Sequential redesign of a 74-residue minibinder against an HTH arsR-type domain-containing protein

The target was an HTH arsR-type domain-containing protein from Alphaproteobacteria.

Target sequence: MDNITAIAALAALAQSTRLETFRLLVRHEPDGVPAGELARLLDVPQNTMSAHLATLSRAGLVTSERQSRSIIYRADLTACET

Starting design: MSEETKEELFMLGIKIAIELIIVAAIIEALADLLADGTKSKKETKRIAKYLRKQLKRHTRMAKKYIRQYEAVAA

The two are predicted to dock like this:
Amino acid sequence: MDNITAIAALAALAQSTRLETFRLLVRHEPDGVPAGELARLLDVPQNTMSAHLATLSRAGLVTSERQSRSIIYRADLTACET
Amino acid sequence: MSEETKEELFMLGIKIAIELIIVAAIIEALADLLADGTKSKKETKRIAKYLRKQLKRHTRMAKKYIRQYEAVAA
Repeated sequence: MDNITAIAALAALAQSTRLETFRLLVRHEPDGVPAGELARLLDVPQNTMSAHLATLSRAGLVTSERQSRSIIYRADLTACET
Repeated sequence: MSEETKEELFMLGIKIAIELIIVAAIIEALADLLADGTKSKKETKRIAKYLRKQLKRHTRMAKKYIRQYEAVAA
């Protein structure tokens, strides 16, 4: 993990909703969680959740995959290796 | 100690902290999995094996950064 990646990861985890999102996604491995379900579980507006997920994704902490009409998010527990 | 070395040690400390946060989240997930009564024994063992593999990986990464910290600080 280079310094730019480390700073991004720290910044991404330094917000209560984003930290809770990451913990929740780890607890749902290996299946992941739909973005709409994350917003519901954490009681935040969908646009706020989408912004948080984008921040986590840019930091390499989560990945997403489209499944039909849903986007499924997972914790990326393998990203720190590169 | 040079400013360059101080920056390197600080950044290694941040990397250690990130790995330990990931380790803590995995430990929480394992505790939740083992307390959960809704999954089969086979499914629980499969998920636990995956989570233990990831725990070992991130523990190893934290130890790697600690060794790098010690080498730079020496």

The structures and binding effects reported here were all computed, not measured, and however plausible they look they remain predictions.

The first candidate carried a single replacement, p.His58Met, in the starting sequence, which served as the initial working design. His58 lies on the binder's second helix, where its side chain hydrogen-bonded to the backbone of the target's Leu77, in a loop. The replacement was predicted to be strongly deleterious, and His58 was kept. The model gave no dependable placement for Met58, so its contacts could not be read. A likely factor is polarity: methionine is a poor substitute for histidine in a hydrogen bond.

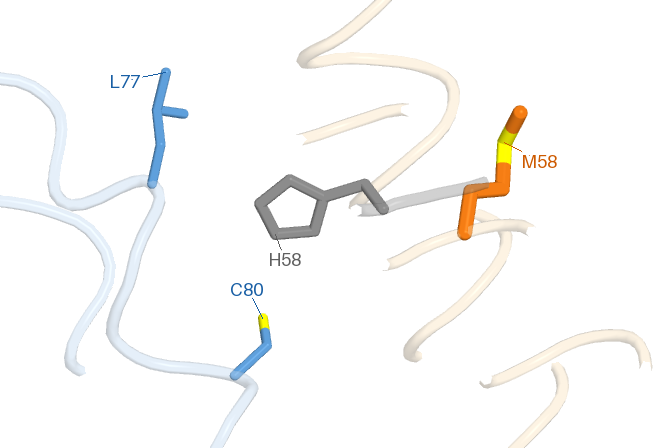
p.His58Met laid onto the earlier pose, near target residues Leu77 and Cys80; the old side chain is gray, the new one orange and the target's residues blue. Only one of the repeated predictions is pictured each time, with dashes for its possible hydrogen bonds; some don't hold up in repeat predictions, and the text doesn't count them.

The next candidate combined four replacements on the binder's first helix: p.Ile14Met, p.Glu19Leu, p.Ile21Leu and p.Ala25Ser. In the working design Ile14 packed on the target's Leu10, Ile21 on Leu13, and Ala25 on Phe22 and Val26, while Glu19 only grazed Met1. The set was less likely to bind, by the model, and was not adopted. Yet Met14 reached Ile7 as well as Leu10, Leu19 packed on Met1, and Leu21 touched both Leu13 and Leu19. Ser25 kept Val26 but lost Phe22, and Lys15 and Ile18 both lost Ala6. Serine's polarity may have suited the greasy surroundings of Phe22 poorly, though the four effects cannot be separated.

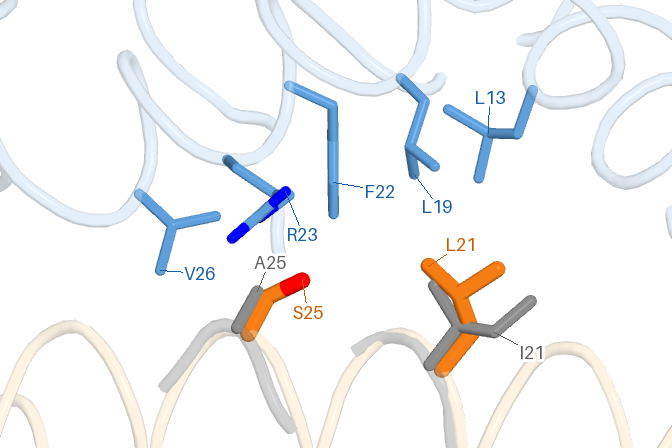
p.Ala25Ser and p.Ile21Leu, with target residues Leu13, Leu19, Phe22, Arg23 and Val26.

A single replacement followed, p.Met11Leu, near the start of the first helix. Met11 packed on Asn3 and Ile7 of a target helix. The model expected this change to be neutral, and methionine stayed in the working design. Leu11 packed on the same two residues, which fits the similar size and nonpolar character of the two side chains.

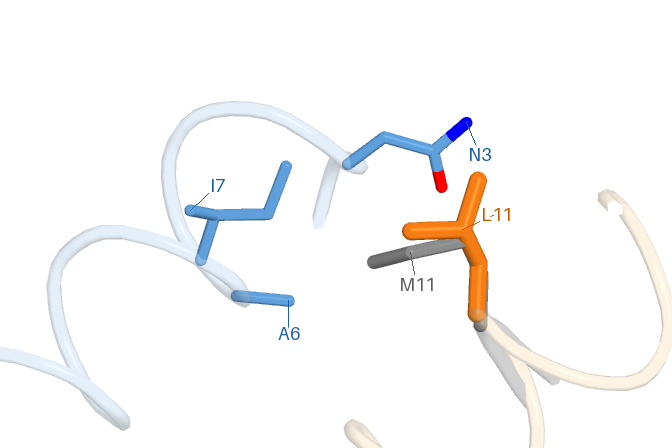
p.Met11Leu, with target residues Asn3, Ala6 and Ile7.

Another set of four comprised p.Ile14Val, p.Ile22Val and p.Glu28Tyr on the first helix and p.Met61Trp on the second. Ile14 packed on Leu10 and Ile22 on Phe22; Glu28 formed a salt bridge with the target's Arg23 and packed on Arg27; Met61 sat at the margin of Glu81. This candidate was predicted to bind worse than the working design, which was left unchanged. Val14 packed on Ala6 and Leu10, Val22 held on to Phe22, and Trp61 now packed on Glu81. Tyr28, however, made no steady contact with the target, and Ile26 lost Leu77 while Tyr65 lost its hydrogen bond to the backbone of Met1. Removing a negative charge that faced Arg23 is one probable cost, but it was not tested by itself.

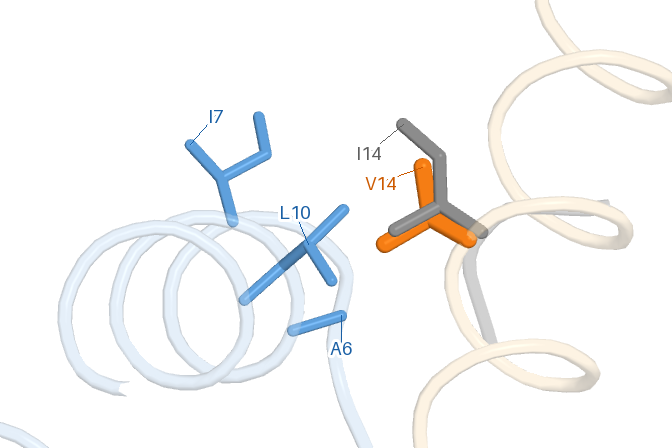
p.Ile14Val, with target residues Ala6, Ile7 and Leu10.

Position 14 was then tested alone with p.Ile14Tyr, exchanging the isoleucine that packed on Leu10 for a larger aromatic residue. It was expected to hurt, and isoleucine was retained. Tyr14 actually touched more of the target, packing on Ile7 and Leu10, but the neighboring Ile18 lost Ala6 and Ile21 lost Leu13. The extra bulk may have disturbed the packing on either side.

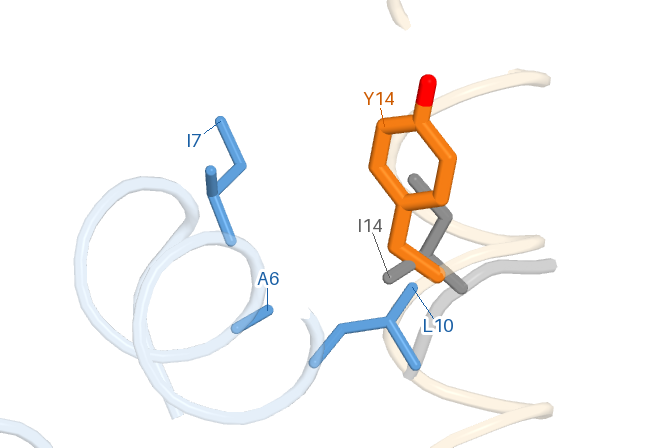
p.Ile14Tyr, with target residues Ala6, Ile7 and Leu10.

The next candidate joined p.Lys15Leu, p.Ile22Val and p.Glu28Tyr on the first helix with p.Gln54Val on the second. Lys15 hydrogen-bonded to the backbone of Met1 and to Asn3, and packed on Met1 and Ala6. Ile22 lay on Phe22, Glu28 paired with Arg23 and packed on Arg27, and Gln54 packed on Leu77. Together the four were predicted to be strongly deleterious, and none was carried forward. Val22 and Val54 kept their predecessors' contacts, but Leu15 packed only on Met1 and Tyr28 again found no steady partner. Leucine cannot form the side-chain hydrogen bonds that lysine made, which probably contributed, as may the lost charge at position 28.

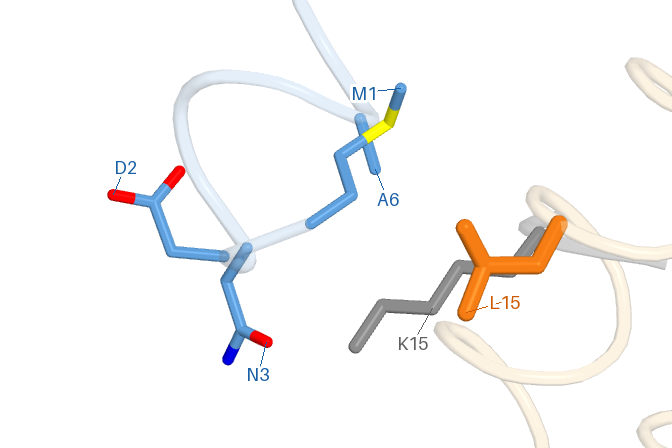
p.Lys15Leu, with target residues Met1, Asp2, Asn3 and Ala6.

On the second helix, p.Arg57Val replaced an arginine that hydrogen-bonded to the backbone of Thr78, packed on that residue and formed a salt bridge with Glu81. By the model, the candidate was about as likely to bind as the working design, and Arg57 was kept. This was despite Val57 making no steady contact with the target at all. The arginine's interactions may be largely offset by the cost of drawing a charged side chain out of water.

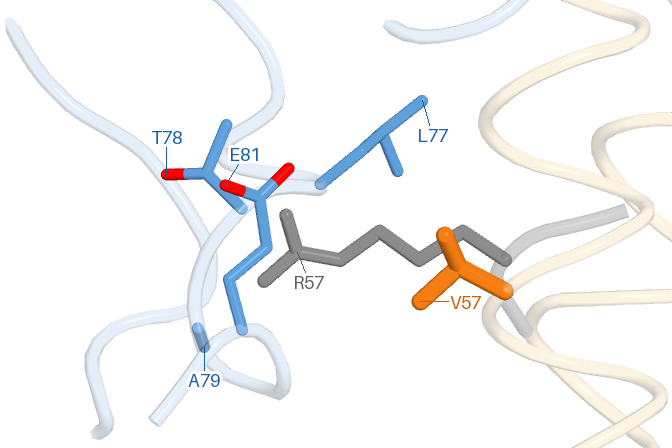
p.Arg57Val, with target residues Leu77, Thr78, Ala79 and Glu81.

Two first-helix replacements came next, p.Ile14Met and p.Ile21Arg. They altered the isoleucines that packed on Leu10 and Leu13, both in target helices. The pair was expected to be a far weaker binder, and both isoleucines stayed. No reliable pose emerged for either new side chain. Placing arginine's positive charge against leucine is a plausible difficulty, although the pair does not isolate it from the change at position 14.

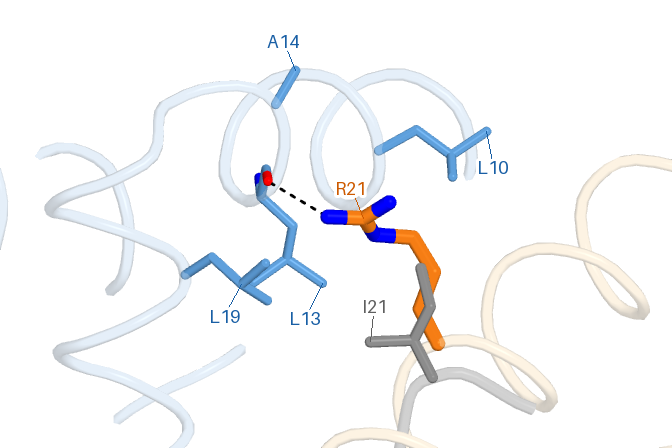
p.Ile21Arg, with target residues Leu10, Leu13, Ala14 and Leu19.

The following candidate held p.Lys15Ala and p.Ala29Val on the first helix, and p.Tyr50Leu and p.Met61Arg on the second. Lys15 made its hydrogen bonds to Asn3 and the Met1 backbone, Ala29 packed on Val26 and Arg27, Tyr50 hydrogen-bonded to and packed on Glu29, and Met61 skirted Glu81. Binding was predicted to be much worse, so the working design did not change. The new contacts were too uncertain to describe. Alanine and leucine both lack the polar groups that had served positions 15 and 50, a likely part of the loss.

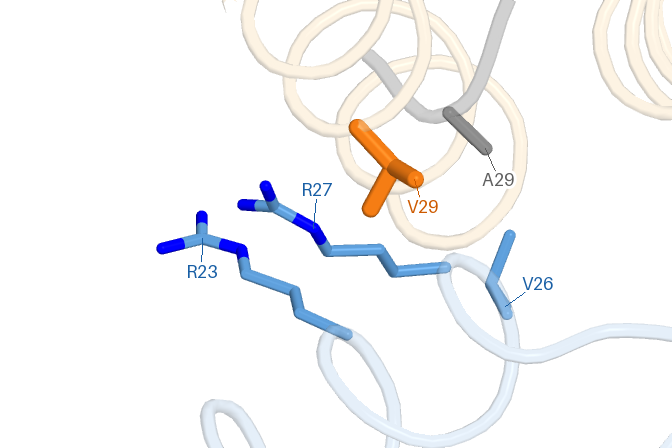
p.Ala29Val, with target residues Arg23, Val26 and Arg27.

A further pair, p.Glu28Lys and p.Ala29Gln, fell side by side on the first helix. Glu28 formed the salt bridge with Arg23 and packed on Arg27, while Ala29 packed on Val26 and Arg27. The model judged the pair strongly deleterious, and neither replacement was kept. It offered no trustworthy placement for Lys28 or Gln29. Lysine would set a positive charge near two target arginines, where repulsion is a reasonable suspicion, but the contribution of glutamine remains unknown.

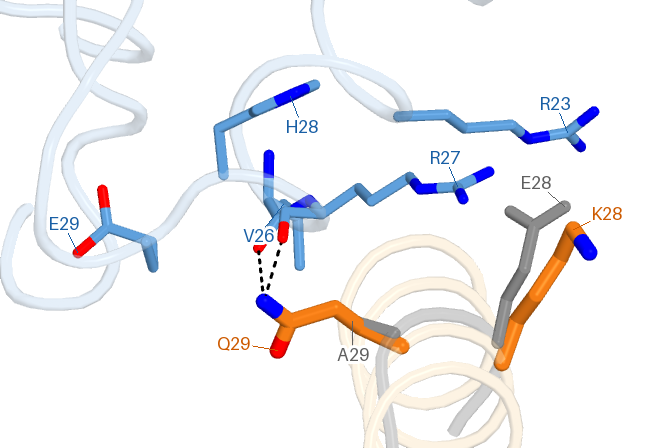
p.Ala29Gln and p.Glu28Lys, with target residues Arg23, Val26, Arg27, His28 and Glu29.

Four positions changed in the next candidate: p.Met11Ile, p.Lys15Tyr and p.Ile26Asn on the first helix, and p.Tyr50His on the second. Met11 packed on Asn3 and Ile7, Lys15 bonded to Asn3 and the Met1 backbone, Ile26 packed on Leu77, and Tyr50 engaged Glu29. The candidate was much less likely to bind, by the model, and the working design stood. None of the four new side chains could be placed with confidence. Polar asparagine is an unpromising partner for Leu77, but the grouping leaves the responsible change unidentified.

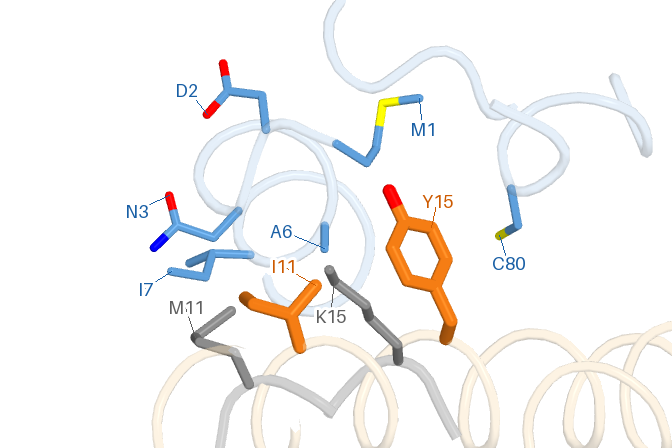
p.Lys15Tyr and p.Met11Ile, with target residues Met1, Asp2, Asn3, Ala6, Ile7 and Cys80.

The single replacement p.Ile47Lys followed, on the second helix. Ile47 packed on Pro30 in a target loop that also contains Asp31. The change was predicted to be beneficial, and Lys47 entered the working design. It gave up the proline contact and formed a salt bridge with Asp31; the binder's Arg46 also paired with Asp31, and Met61 packed on Cys80. A positive charge probably suits this acidic stretch of loop better than a nonpolar side chain.

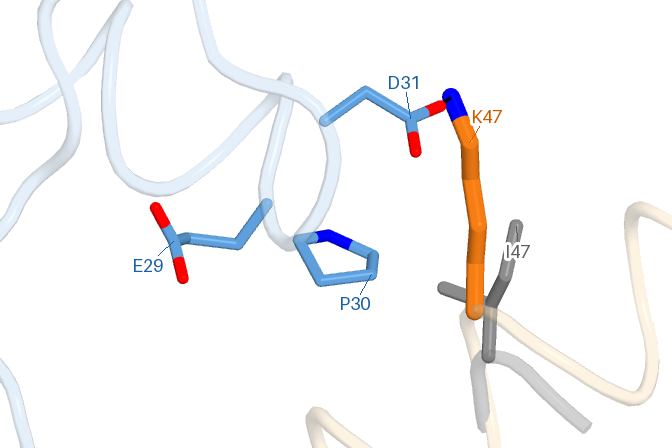
p.Ile47Lys, with target residues Glu29, Pro30 and Asp31.

With Lys47 in place, p.Lys15Arg and p.Ala25Gln were tried together on the first helix. Lys15 hydrogen-bonded to Asn3 and the Met1 backbone and packed on Met1, Asn3 and Ala6; Ala25 packed on Phe22 and Val26. The two were expected to hurt binding badly and were dropped. Arg15 preserved both hydrogen bonds but packed only on Ala6. Gln25 lost Val26, packed on Phe22 and Arg23, and hydrogen-bonded to the backbone of Arg23. Elsewhere Ile26 lost Leu77 and Tyr65 lost the Met1 backbone. A larger, polar side chain at position 25 may have crowded a spot that suits small alanine.

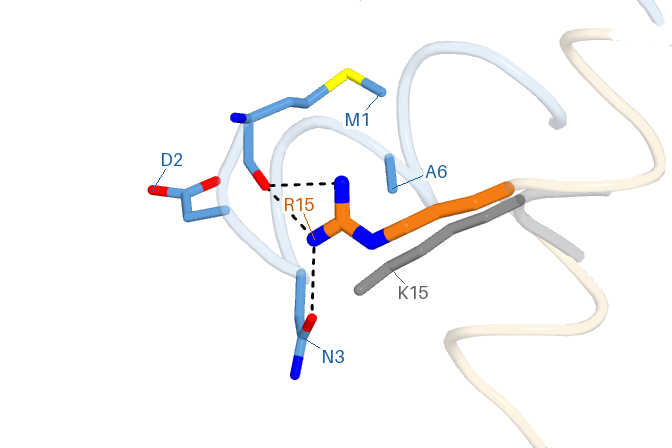
p.Lys15Arg, with target residues Met1, Asp2, Asn3 and Ala6.

Next came p.Lys15Tyr with p.Ile26Phe, replacing the same lysine and the isoleucine that packed on Leu77. This candidate was predicted to bind far worse, leaving the working design as it was. The modelled contacts do not explain why. Tyr15 hydrogen-bonded to Asn3 and to the backbones of Met1 and Asn3, and packed on Met1, Asp2 and Ala6, while Phe26 packed on Val26 and Leu77. The visible losses were smaller: Ile18 left Ala9 and Ala25 left Phe22.

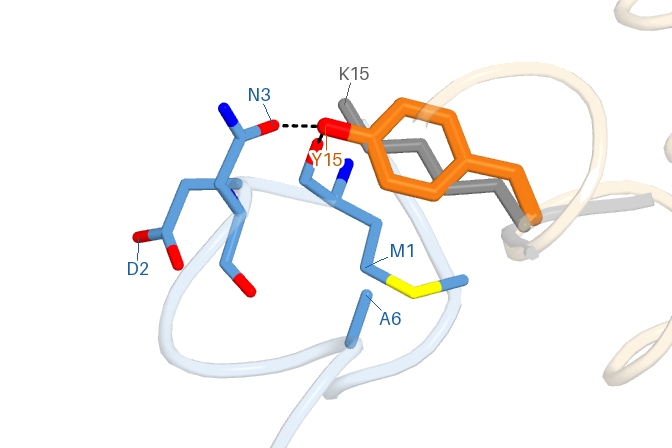
p.Lys15Tyr, with target residues Met1, Asp2, Asn3 and Ala6.

Two second-helix replacements, p.Tyr50His and p.Gln54Tyr, were then combined. Tyr50 hydrogen-bonded to Glu29 and packed on Glu29 and Pro30, whereas Gln54 packed on Leu77. The pair was expected to be a stronger binder, and both changes were carried forward. His50 reproduced all of the tyrosine's contacts, and Tyr54 packed on Thr78 as well as Leu77, although Ile26 lost Leu77. The larger aromatic surface at position 54 may have helped, but neither replacement was tested separately in this setting.

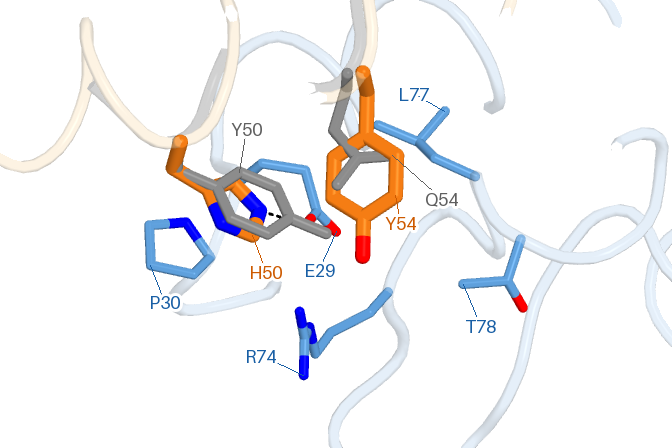
p.Tyr50His and p.Gln54Tyr, with target residues Glu29, Pro30, Arg74, Leu77 and Thr78.

Four replacements were added to that design: p.Gly13Ser, p.Ile18Val and p.Ile27Lys on the first helix, and p.Leu51His on the second. Gly13 and Ile27 had no steady target contact, Ile18 packed on Met1, Ala6 and Ala9, and Leu51 lay at the edge of Val26 and Glu29. The set was predicted to be beneficial, and all four joined the working design. Ser13 and Lys27 still made no steady contact. Val18 exchanged Ala6 for Leu10, His51 packed on Glu29, Ile14 gained Ile7 and Ile26 regained Leu77, while Asp32 lost its packing on Arg27. Polar histidine may suit the surroundings of Glu29 better than leucine, but the gain belongs to the set.

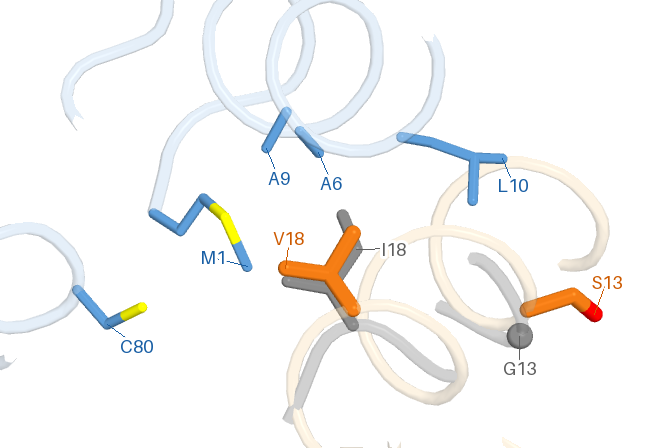
p.Ile18Val and p.Gly13Ser, with target residues Met1, Ala6, Ala9, Leu10 and Cys80.

The pair p.Lys15Ile and p.Glu28Ile exchanged two charged first-helix residues for nonpolar ones. Lys15 held Asn3 and the Met1 backbone by hydrogen bonds, and Glu28 held Arg23 by a salt bridge. Together they were predicted to be deleterious, and both charged residues remained. Ile15 only brushed Met1, Asn3 and Ala6, and Ile28 hardly met Arg23. His51 gained a hydrogen bond to the backbone of Val26, but Ala25 lost Phe22. Isoleucine can replace neither the hydrogen bonds nor the salt bridge, a probable reason for the decline.

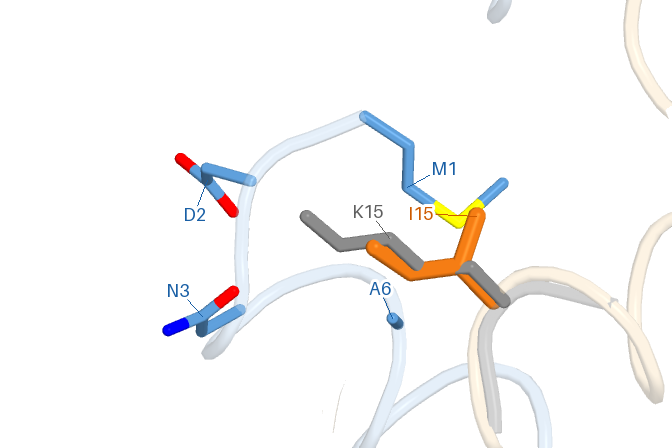
p.Lys15Ile, with target residues Met1, Asp2, Asn3 and Ala6.

The best design overall was therefore the one carrying Ser13, Val18, Lys27, Lys47, His50, His51 and Tyr54. It was predicted to bind far better than the starting design, with a confidently modelled interface.

Best design: MSEETKEELFMLSIKIAVELIIVAAIKEALADLLADGTKSKKETKRKAKHHRKYLKRHTRMAKKYIRQYEAVAA

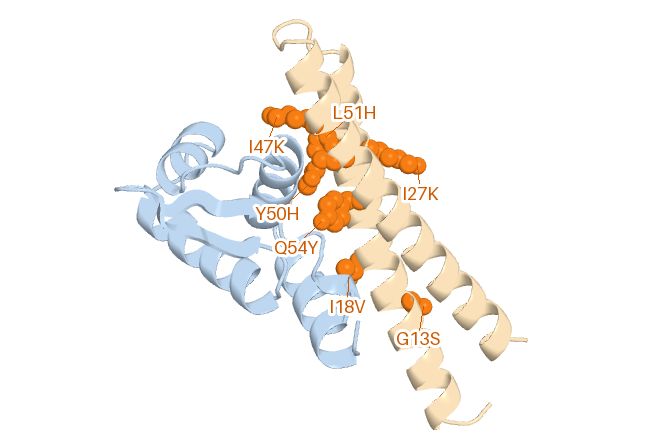
The whole complex, with the target pale blue, the binder pale orange and the side chains that differ from the starting design shown as orange spheres.

For this target, the predictions favor a first helix that presents a nonpolar face to the target's helices. Positions 11, 14, 18, 21, 22 and 26 carry that face, meeting residues from Asn3 to Val26 and also Leu77. Methionine and leucine were interchangeable at 11. Isoleucine is the safest choice at 14, where tyrosine alone was unfavorable and valine and methionine appeared only in unfavorable groups. Valine served at 18 within a favorable set. Small alanine is preferred at 25 and 29, since every larger residue tried there belonged to a candidate predicted to be worse.

Polar anchors matter within this face. Lysine at 15 is worth keeping for Met1 and Asn3: each of its substitutes came in an unfavorable candidate, even those that preserved hydrogen bonds, though none was tested alone. Glutamate at 28 suits Arg23, and tyrosine, lysine and isoleucine there all accompanied losses.

On the second helix, a positive charge at 47 is the clearest single gain, facing Asp31. Histidine at 50 is compatible with Glu29, having appeared in both a favorable and an unfavorable group, and histidine at 51 and tyrosine at 54 also came with favorable sets. Histidine at 58 should stay to reach the Leu77 backbone, whereas arginine at 57 looks dispensable. The main things to avoid are bulk at the tight alanine positions, charge against the leucines, and the loss of side chains that answer the target's own charges and exposed backbone.